An asparagine on one of the target's helices lies amid the site studied here, its amide able both to give and to accept hydrogen bonds. The target is adenosylmethionine decarboxylase from Gammaproteobacteria, and the binder is a 117-residue nanobody.

Target sequence: MVNDIATLMAYTESMAEGDRKLVSSLGKQVTLWCFDCDKDRIDDANLLSTKMMDYIDNTNLSVREKCISKYEPQGITIALILEESHLMVNTWPEHRVLQIEVFACTDINQKELESIATKTFGAKRVYVYKYE

Starting nanobody: QVQLQESGGGLVQAGGSLRLSCAASGSTSSILSVGWYRQAPGKQRELVAVIFKGGTIYADSVKGRFTISRDNAKNTVYLQMDSLRPEDTAVYYCNAVVKSDTGESYWGQGTQVTVSS

Folding the sequences together gives this model.
């Protein structure tokens, strides 16, 4: 089965203007895909959660709920529920991949997340996807 | 520089309780978090619990049985371990992550916990 990319893009581009303006007012989304990371650091739950909590401390948002799953033999998911917002982290140490996704009702400091990915987690390539 | 010293380990029967302490010294104002890890022989070190300025996180295997807490006046983090099981047997380590770009952290030397059936 083959999906038509042009058809899918047309659906997203056809959002009614009122709906689009409402969506933009509710929040923004940023996803980072980080490659060639340090295998051991992206499998370190304390380091990951600490850096994400420290990132949130630099915002006006509060963490409402926290969850962490450590998988066998490796890999981590962290979920932080914020004020009408969330931050998710997934890691694949076997592929040296770190994925960070933030949805927030306020502006997102993506440059700080890029810096964390490179300086703390050793990412050599970082791709940023934004929904606006 | 941060130094960590664990204490409170020992031998306990299943169903019992222990309280571990992690005393921090040195540049303690730079600490962002303190976590407890454990390592059984032949196994990977695994996260047990973490305490931050903004709260705590627990591994699923210890939720409801273990409680992490902090006494800032003593620069000490505690792990209260209740309803202990033989599978909780391990060396327990504390780890402090400090504010730094490179994610510097410091480890204690560990304290043995042995839970007999």
């Amino acid at each position: 089965m083959v999906n038509d990319i042009a058809t899918l893009m047309a659906y997203t581009e056809s959002m009614a203007e009122g709906d689009r303006k409402l969506v933009s007012s509710l929040g923004k989304q940023v996803t980072l895909w980080c490659f060639d990371c340090d295998k051991d650091r992206i499998d370190d739950a304390n380091l990951l959660s600490t850096k994400m909590m420290d990132y949130i401390d630099n915002t006006n948002l509060s963490v409402r709920e926290k969850c962490i799953s450590k998988y066998e033999p490796q890999g981590i998911t962290i979920a932080l529920i914020l004020e009408e917002s969330h931050l998710m982290v997934n890691t694949w140490p076997e592929h040296r991949v770190l994925q960070i996704e933030v949805f927030a009702c306020t502006d997102i400091n993506q440059k700080e997340l890029e810096s964390i990915a490179t300086k703390t987690f050793g990412a050599k390539r970082v791709y940023v996807y934004k929904y606006e | 520089q941060v130094q960590l010293q664990e204490s409170g380990g020992g031998l306990v029967q299943a169903g019992g309780s222990l309280r571990l302490s992690c005393a921090a010294s040195g540049s303690t104002s730079s600490i962002l978090s303190v976590g407890w890890y454990r390592q059984a022989p032949g196994k990977q070190r695994e996260l047990v619990a973490v305490i931050f300025k903004g709260g705590t996180i627990y591994a699923d295997s210890v939720k409801g049985r273990f409680t992490i807490s902090r006494d800032n006046a003593k620069n000490t983090v505690y792990l209260q371990m209740d309803s202990l099981r033989p599978e909780d047997t391990a060396v327990y380590y504390c780890n402090a992550v400090v504010k730094s770009d490179t994610g510097e952290s410091y480890w204690g030397q560990g304290t043995q916990v042995t839970v007999s059936s």

Every structure here is a prediction, and every verdict on binding is computed from those structures rather than measured. Numbering runs sequentially along each chain, not by an antibody scheme.

That asparagine is the target's Asn46. At the start, the binder's Ser33, Tyr37 and Asn95 all hydrogen-bond to it, while CDR2 reaches the target's strand residues Lys66 and Ile68, and CDR3 reaches its Arg41 and Lys119. Each round makes swaps in the parent, the best design so far.

## Round 1: T102S

The binder's Thr102, in CDR3, hydrogen-bonds through its backbone to the target's Arg41. The model predicts essentially unaltered binding for T102S, and the parent stays.

Serine keeps that bond, and the neighboring Asp101 gains a backbone-to-backbone bond with the target's Thr120. A contact made by the main chain probably has little use for threonine's methyl group.

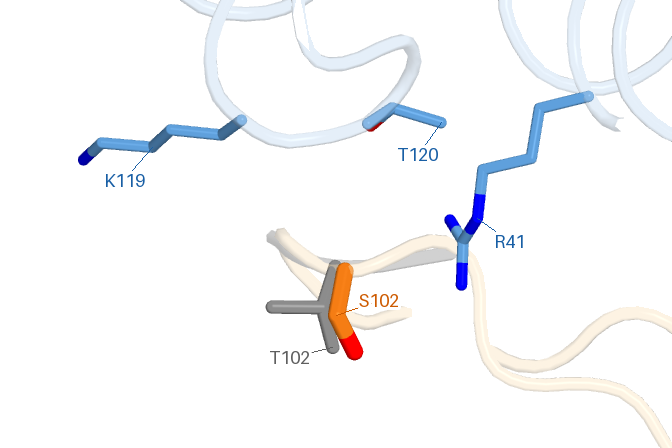
T102S near the target's Arg41, Lys119 and Thr120, with the old side chain gray, the new one orange and target residues blue. Throughout, dashed lines are the polar contacts of just the one model drawn; the text follows the consensus of the predictions, so the two can differ.

## Round 2: L32I and F52I

The binder's Leu32, in CDR1, rests on the target's Thr50 and Asp54, and Phe52, in CDR2, covers the target's Ser49, Thr50 and Met53. Predicted binding by the double variant trails the parent's by far.

No reliable pose emerges. Isoleucine branches close to the backbone and may fit this helix face poorly, but the blame cannot be divided between the swaps.

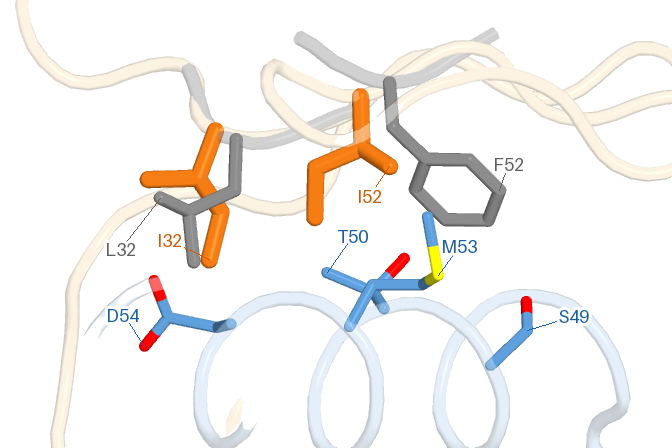
L32I and F52I beside the target's Ser49, Thr50, Met53 and Asp54.

## Round 3: F52V and G103T

Phe52 again loses the ring that lies over the target's Ser49, Thr50 and Met53, while CDR3's Gly103 only grazes the target's Arg41, Leu47 and Thr120. Modelling the pair suggests much poorer binding.

The nanobody cannot be placed with confidence. Valine may cover too little of the helix, or threonine may restrict a loop that needs glycine's flexibility.

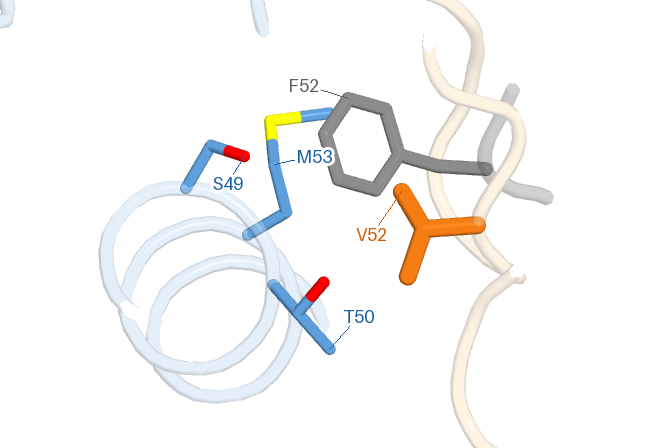
F52V with the target's Ser49, Thr50 and Met53.

## Round 4: D101S

The binder's Asp101 lies against the target's Lys119, forms a salt bridge with it, and bonds through its backbone to the target's Thr120. Under D101S, computed binding is worse.

The pose is uncertain, so new contacts cannot be read. Serine is neutral, making the lost charge pair a plausible cause.

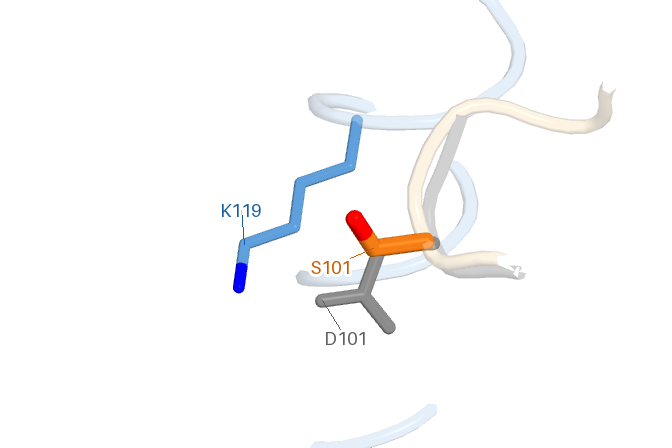
D101S next to the target's Lys119.

## Round 5: S33D

Ser33, in the binder's CDR1, hydrogen-bonds to the target's Asn46 and Thr50 and sits snugly against the latter. The predicted effect of S33D on binding is strongly unfavorable.

Again there is no dependable pose. A carboxylate is costly to strip of water, and these two neutral partners probably offer too little in return.

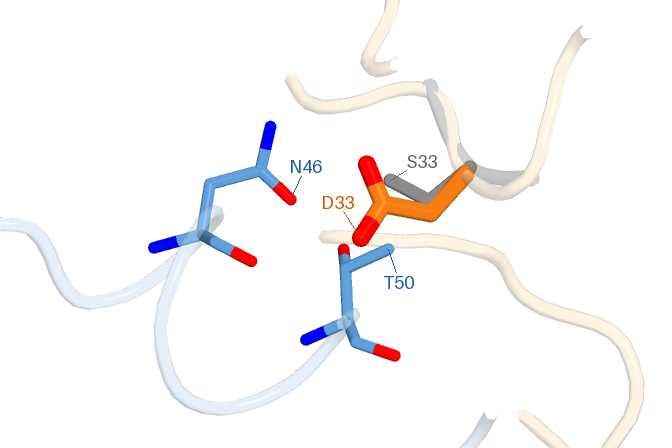
S33D, laid onto the earlier design's pose, by the target's Asn46 and Thr50.

## Round 6: I57L and K99N

The binder's Ile57, in CDR2, leans on the target's Lys66 and Ile68, and Lys99, in CDR3, forms a salt bridge with the target's Asp54. Modelled in the complex, the variant appears to be a stronger binder, and it becomes the parent.

Leu57 keeps both contacts and adds the target's Cys67, while Asn99 has no lasting partner. The binder's Thr56 gains a backbone bond to the target's Lys66, and Asp101 a backbone-to-backbone bond with the target's Thr120. Leucine may seat CDR2 better against the strand, although neither swap is tested alone. The salt bridge is apparently dispensable here.

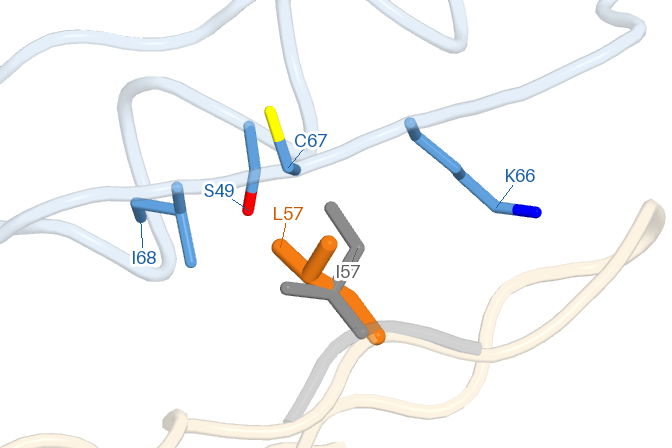
I57L among the target's Ser49, Lys66, Cys67 and Ile68.

## Round 7: K53R and G54H

In the binder's CDR2, Lys53 makes no consistent contact and Gly54 just brushes the target's Met53. The model predicts improved binding for K53R with G54H, and both are carried forward.

Arg53 and His54 each lightly touch the target's Asp57, and His54 still brushes Met53. Hydrogen-bond donors suit an acidic neighbor, but such faint contacts hardly explain the gain or show which swap provides it.

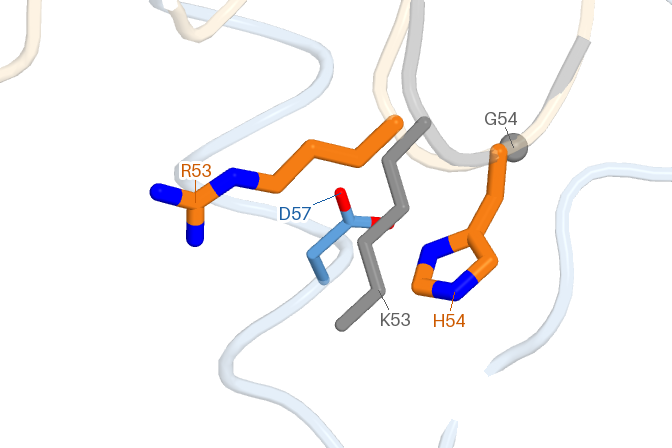
K53R and G54H near the target's Asp57.

## Round 8: V97I

The binder's Val97, in CDR3, nestles against the target's Asn46, Leu47 and Thr50. Predicted binding by V97I surpasses the parent's, so this variant takes over.

Isoleucine meets the same residues, and its extra carbon probably fills the space more fully. Elsewhere, His54 now hydrogen-bonds to the target's Asp57, and Leu57 loses the target's Cys67. The framework's Tyr37 trades its bonds to the target's Asp44 and Asn46 backbone for one to the Asn46 side chain.

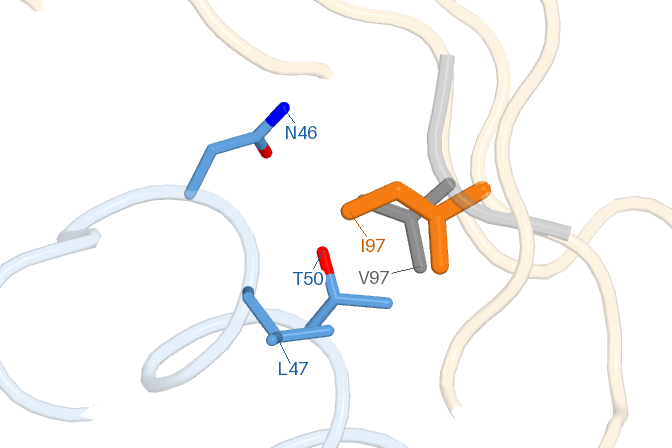
V97I against the target's Asn46, Leu47 and Thr50.

## Round 9: I97V and S105R

The binder's Ile97, on the target's Asn46, Leu47 and Thr50, returns to valine, and CDR3's Ser105, which has no regular contact, becomes arginine. Modelling suggests far poorer binding.

Val97 keeps those partners, and Tyr37 reverts to its earlier bonds. Arg105 lies on the target's Asp44 and Leu47 and forms a salt bridge with Asp44, but also approaches the target's positive Arg41. Repulsion may compound the loss of isoleucine; a new salt bridge is no guarantee of progress.

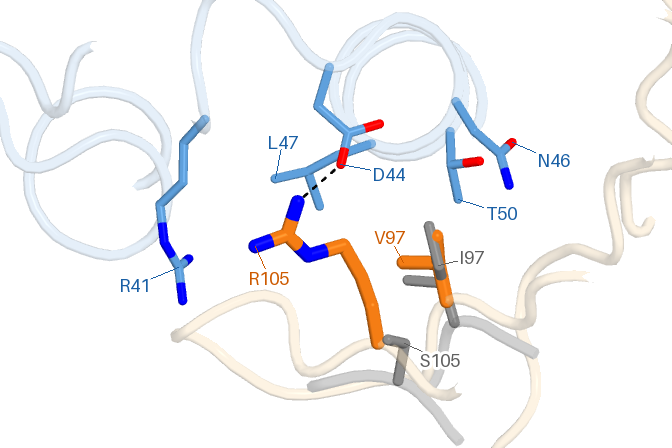
I97V and S105R with the target's Arg41, Asp44, Asn46, Leu47 and Thr50.

## Round 10: V50I and S100E

The binder's Val50, in CDR2, now only skims the target's Asn46, and Ser100, in CDR3, bonds through its backbone to the target's Lys51. Under these swaps, computed binding is much worse.

Ile50 presses on Asn46, and Glu100 keeps the backbone bond without gaining a salt bridge. Crowding or an unpaired charge could be responsible, but the contacts do not explain the drop.

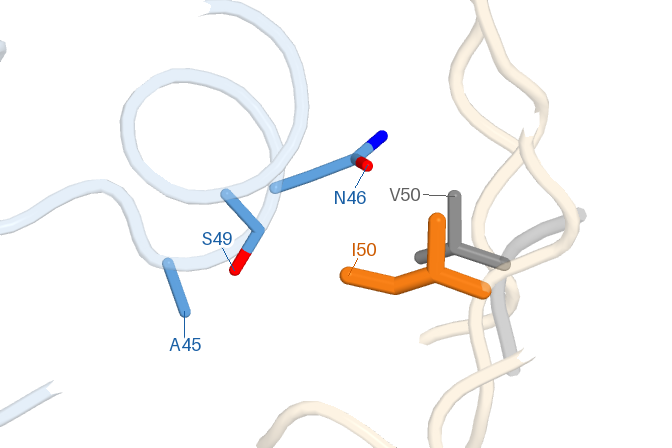
V50I beside the target's Ala45, Asn46 and Ser49.

## Round 11: L32S and S100R

The binder's Leu32 covers the target's Thr50 and Asp54, and Ser100 makes its backbone bond to the target's Lys51. The expected effect of the two swaps on binding is very unfavorable.

Ser32 hydrogen-bonds to Asp54 but gives up the packing, while Arg100 retains the backbone bond. Tyr37 returns to its earlier bonds, and a salt bridge from Arg53 replaces His54's bond to the target's Asp57. Lost nonpolar cover may be the cost, as may an arginine close to the target's lysine.

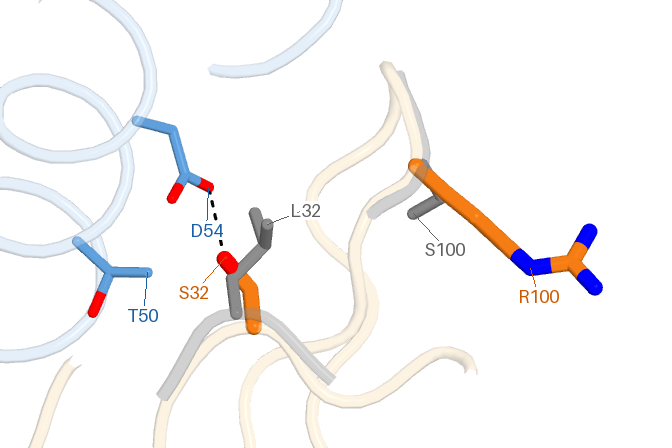
L32S and S100R, shown with the target's Thr50 and Asp54.

## Round 12: N95P

Asn95, at the base of the binder's CDR3, hydrogen-bonds to the target's Asn46. In the modelled complex, N95P appears to be a weaker binder.

Proline scarcely reaches Asn46, and Tyr37 switches from that residue to the target's Asp44. Asn46 thus loses two partners, a likely reason, though proline may also strain the binder's backbone.

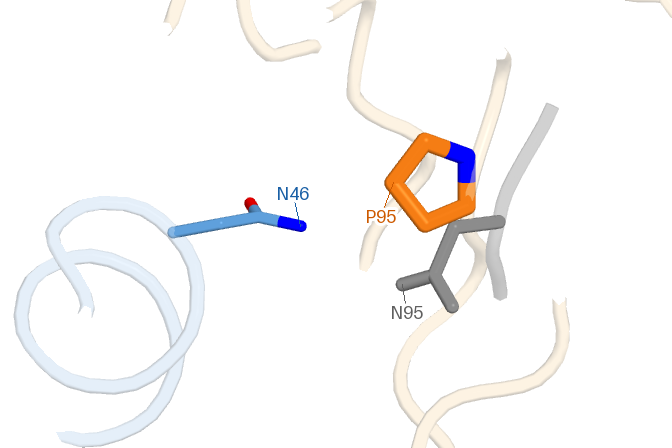
N95P facing the target's Asn46.

## Round 13: L32Y and F52I

The binder's Leu32 and Phe52 share the target's Thr50, with Leu32 also on Asp54 and Phe52 on Ser49 and Met53. The model predicts impaired binding for L32Y with F52I.

Tyr32 keeps leucine's contacts and adds a hydrogen bond to Asp54, but Ile52 misses Ser49. The pose shifts: Ile97 leaves the target's Thr50, His54 loses the target's Asp57, and Tyr37 resumes its earlier bonds. Every variant lacking Phe52 has fallen behind, which suggests the ring matters, although it is never swapped alone.

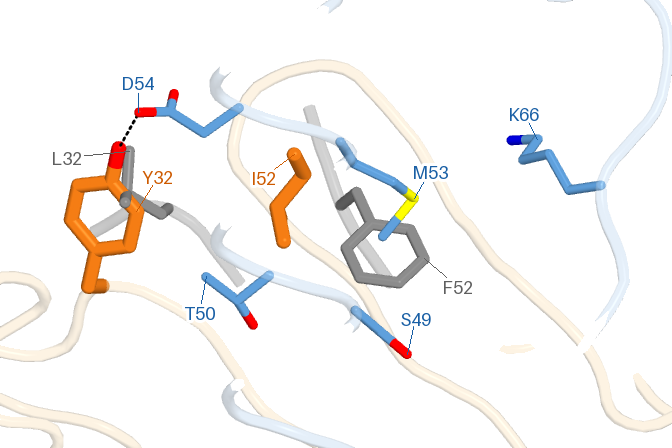
L32Y and F52I with the target's Ser49, Thr50, Met53, Asp54 and Lys66.

## Round 14: I97V and S100T

The binder's Ile97 sits on the target's Asn46, Leu47 and Thr50, and the Ser100 backbone bonds to the target's Lys51. Computed binding with I97V and S100T falls far short of the parent's.

Both positions keep their contacts, yet Tyr37 reverts and His54 loses the target's Asp57, undoing gains from round 8. Valine probably accounts for part of the loss, and threonine's branch may also disturb the loop.

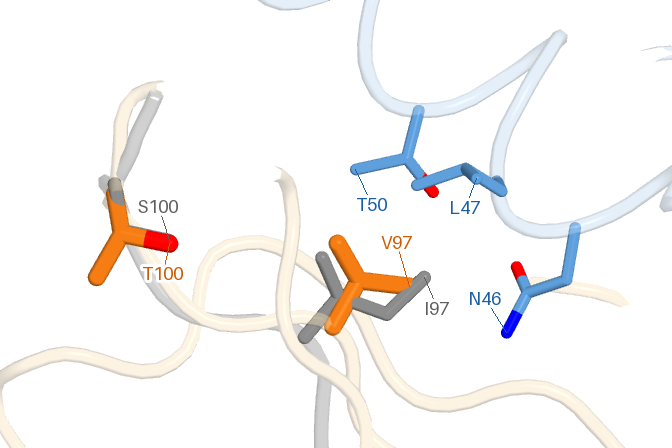
I97V and S100T, shown with the target's Asn46, Leu47 and Thr50.

## Round 15: D101T

The binder's Asp101 pairs its charge with the target's Lys119 and makes backbone bonds to the target's Thr120. Modelling D101T suggests much poorer binding.

Threonine still touches Lys119 and bonds to Thr120, but the salt bridge and the backbone-to-backbone bond disappear. Together with D101S, this points to a need for negative charge here.

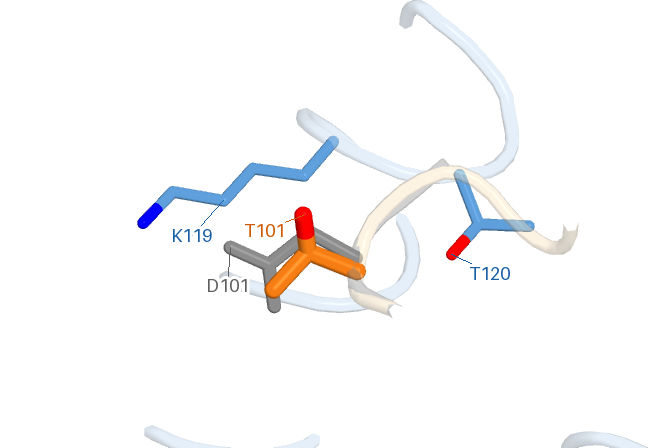
D101T by the target's Lys119 and Thr120.

## What the target wants

The best design is the round 8 variant, carrying K53R, G54H, I57L, V97I and K99N. Its interface is confidently modelled, and its predicted binding is far better than the starting nanobody's.

Final sequence: QVQLQESGGGLVQAGGSLRLSCAASGSTSSILSVGWYRQAPGKQRELVAVIFRHGTLYADSVKGRFTISRDNAKNTVYLQMDSLRPEDTAVYYCNAIVNSDTGESYWGQGTQVTVSS

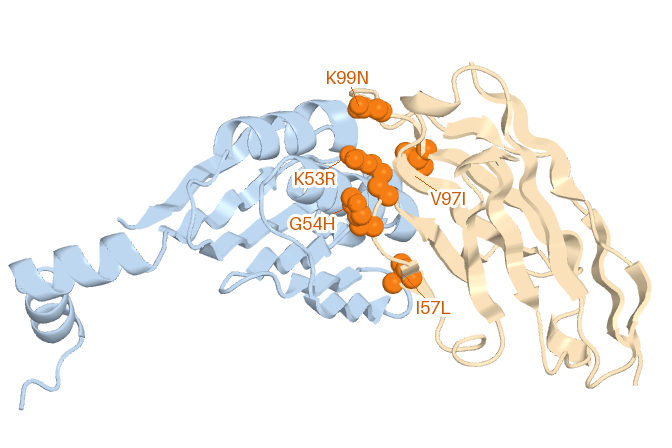
The whole final complex, with the target pale blue, the binder pale orange and the side chains that differ from the start as orange spheres.

The predictions favor neutral hydrogen-bonding partners for the target's Asn46 and Thr50, supplied by the binder's Tyr37, Asn95 and small Ser33. Around them they favor nonpolar cover of the helix: isoleucine over valine at binder position 97 and, on evidence from paired swaps, Leu32 and Phe52. The target's Lys119 is best met by the binder's acidic Asp101. Leu57 on the target's strand and His54 beside the target's Asp57 belong to favored pairs, without individual proof.

The models disfavor aspartate at binder position 33, proline at 95 and serine or threonine at 101. More tentatively, they argue against smaller side chains at 52, arginine at 105 near the target's Arg41, and replacing Ser100, which only ever changes alongside another residue.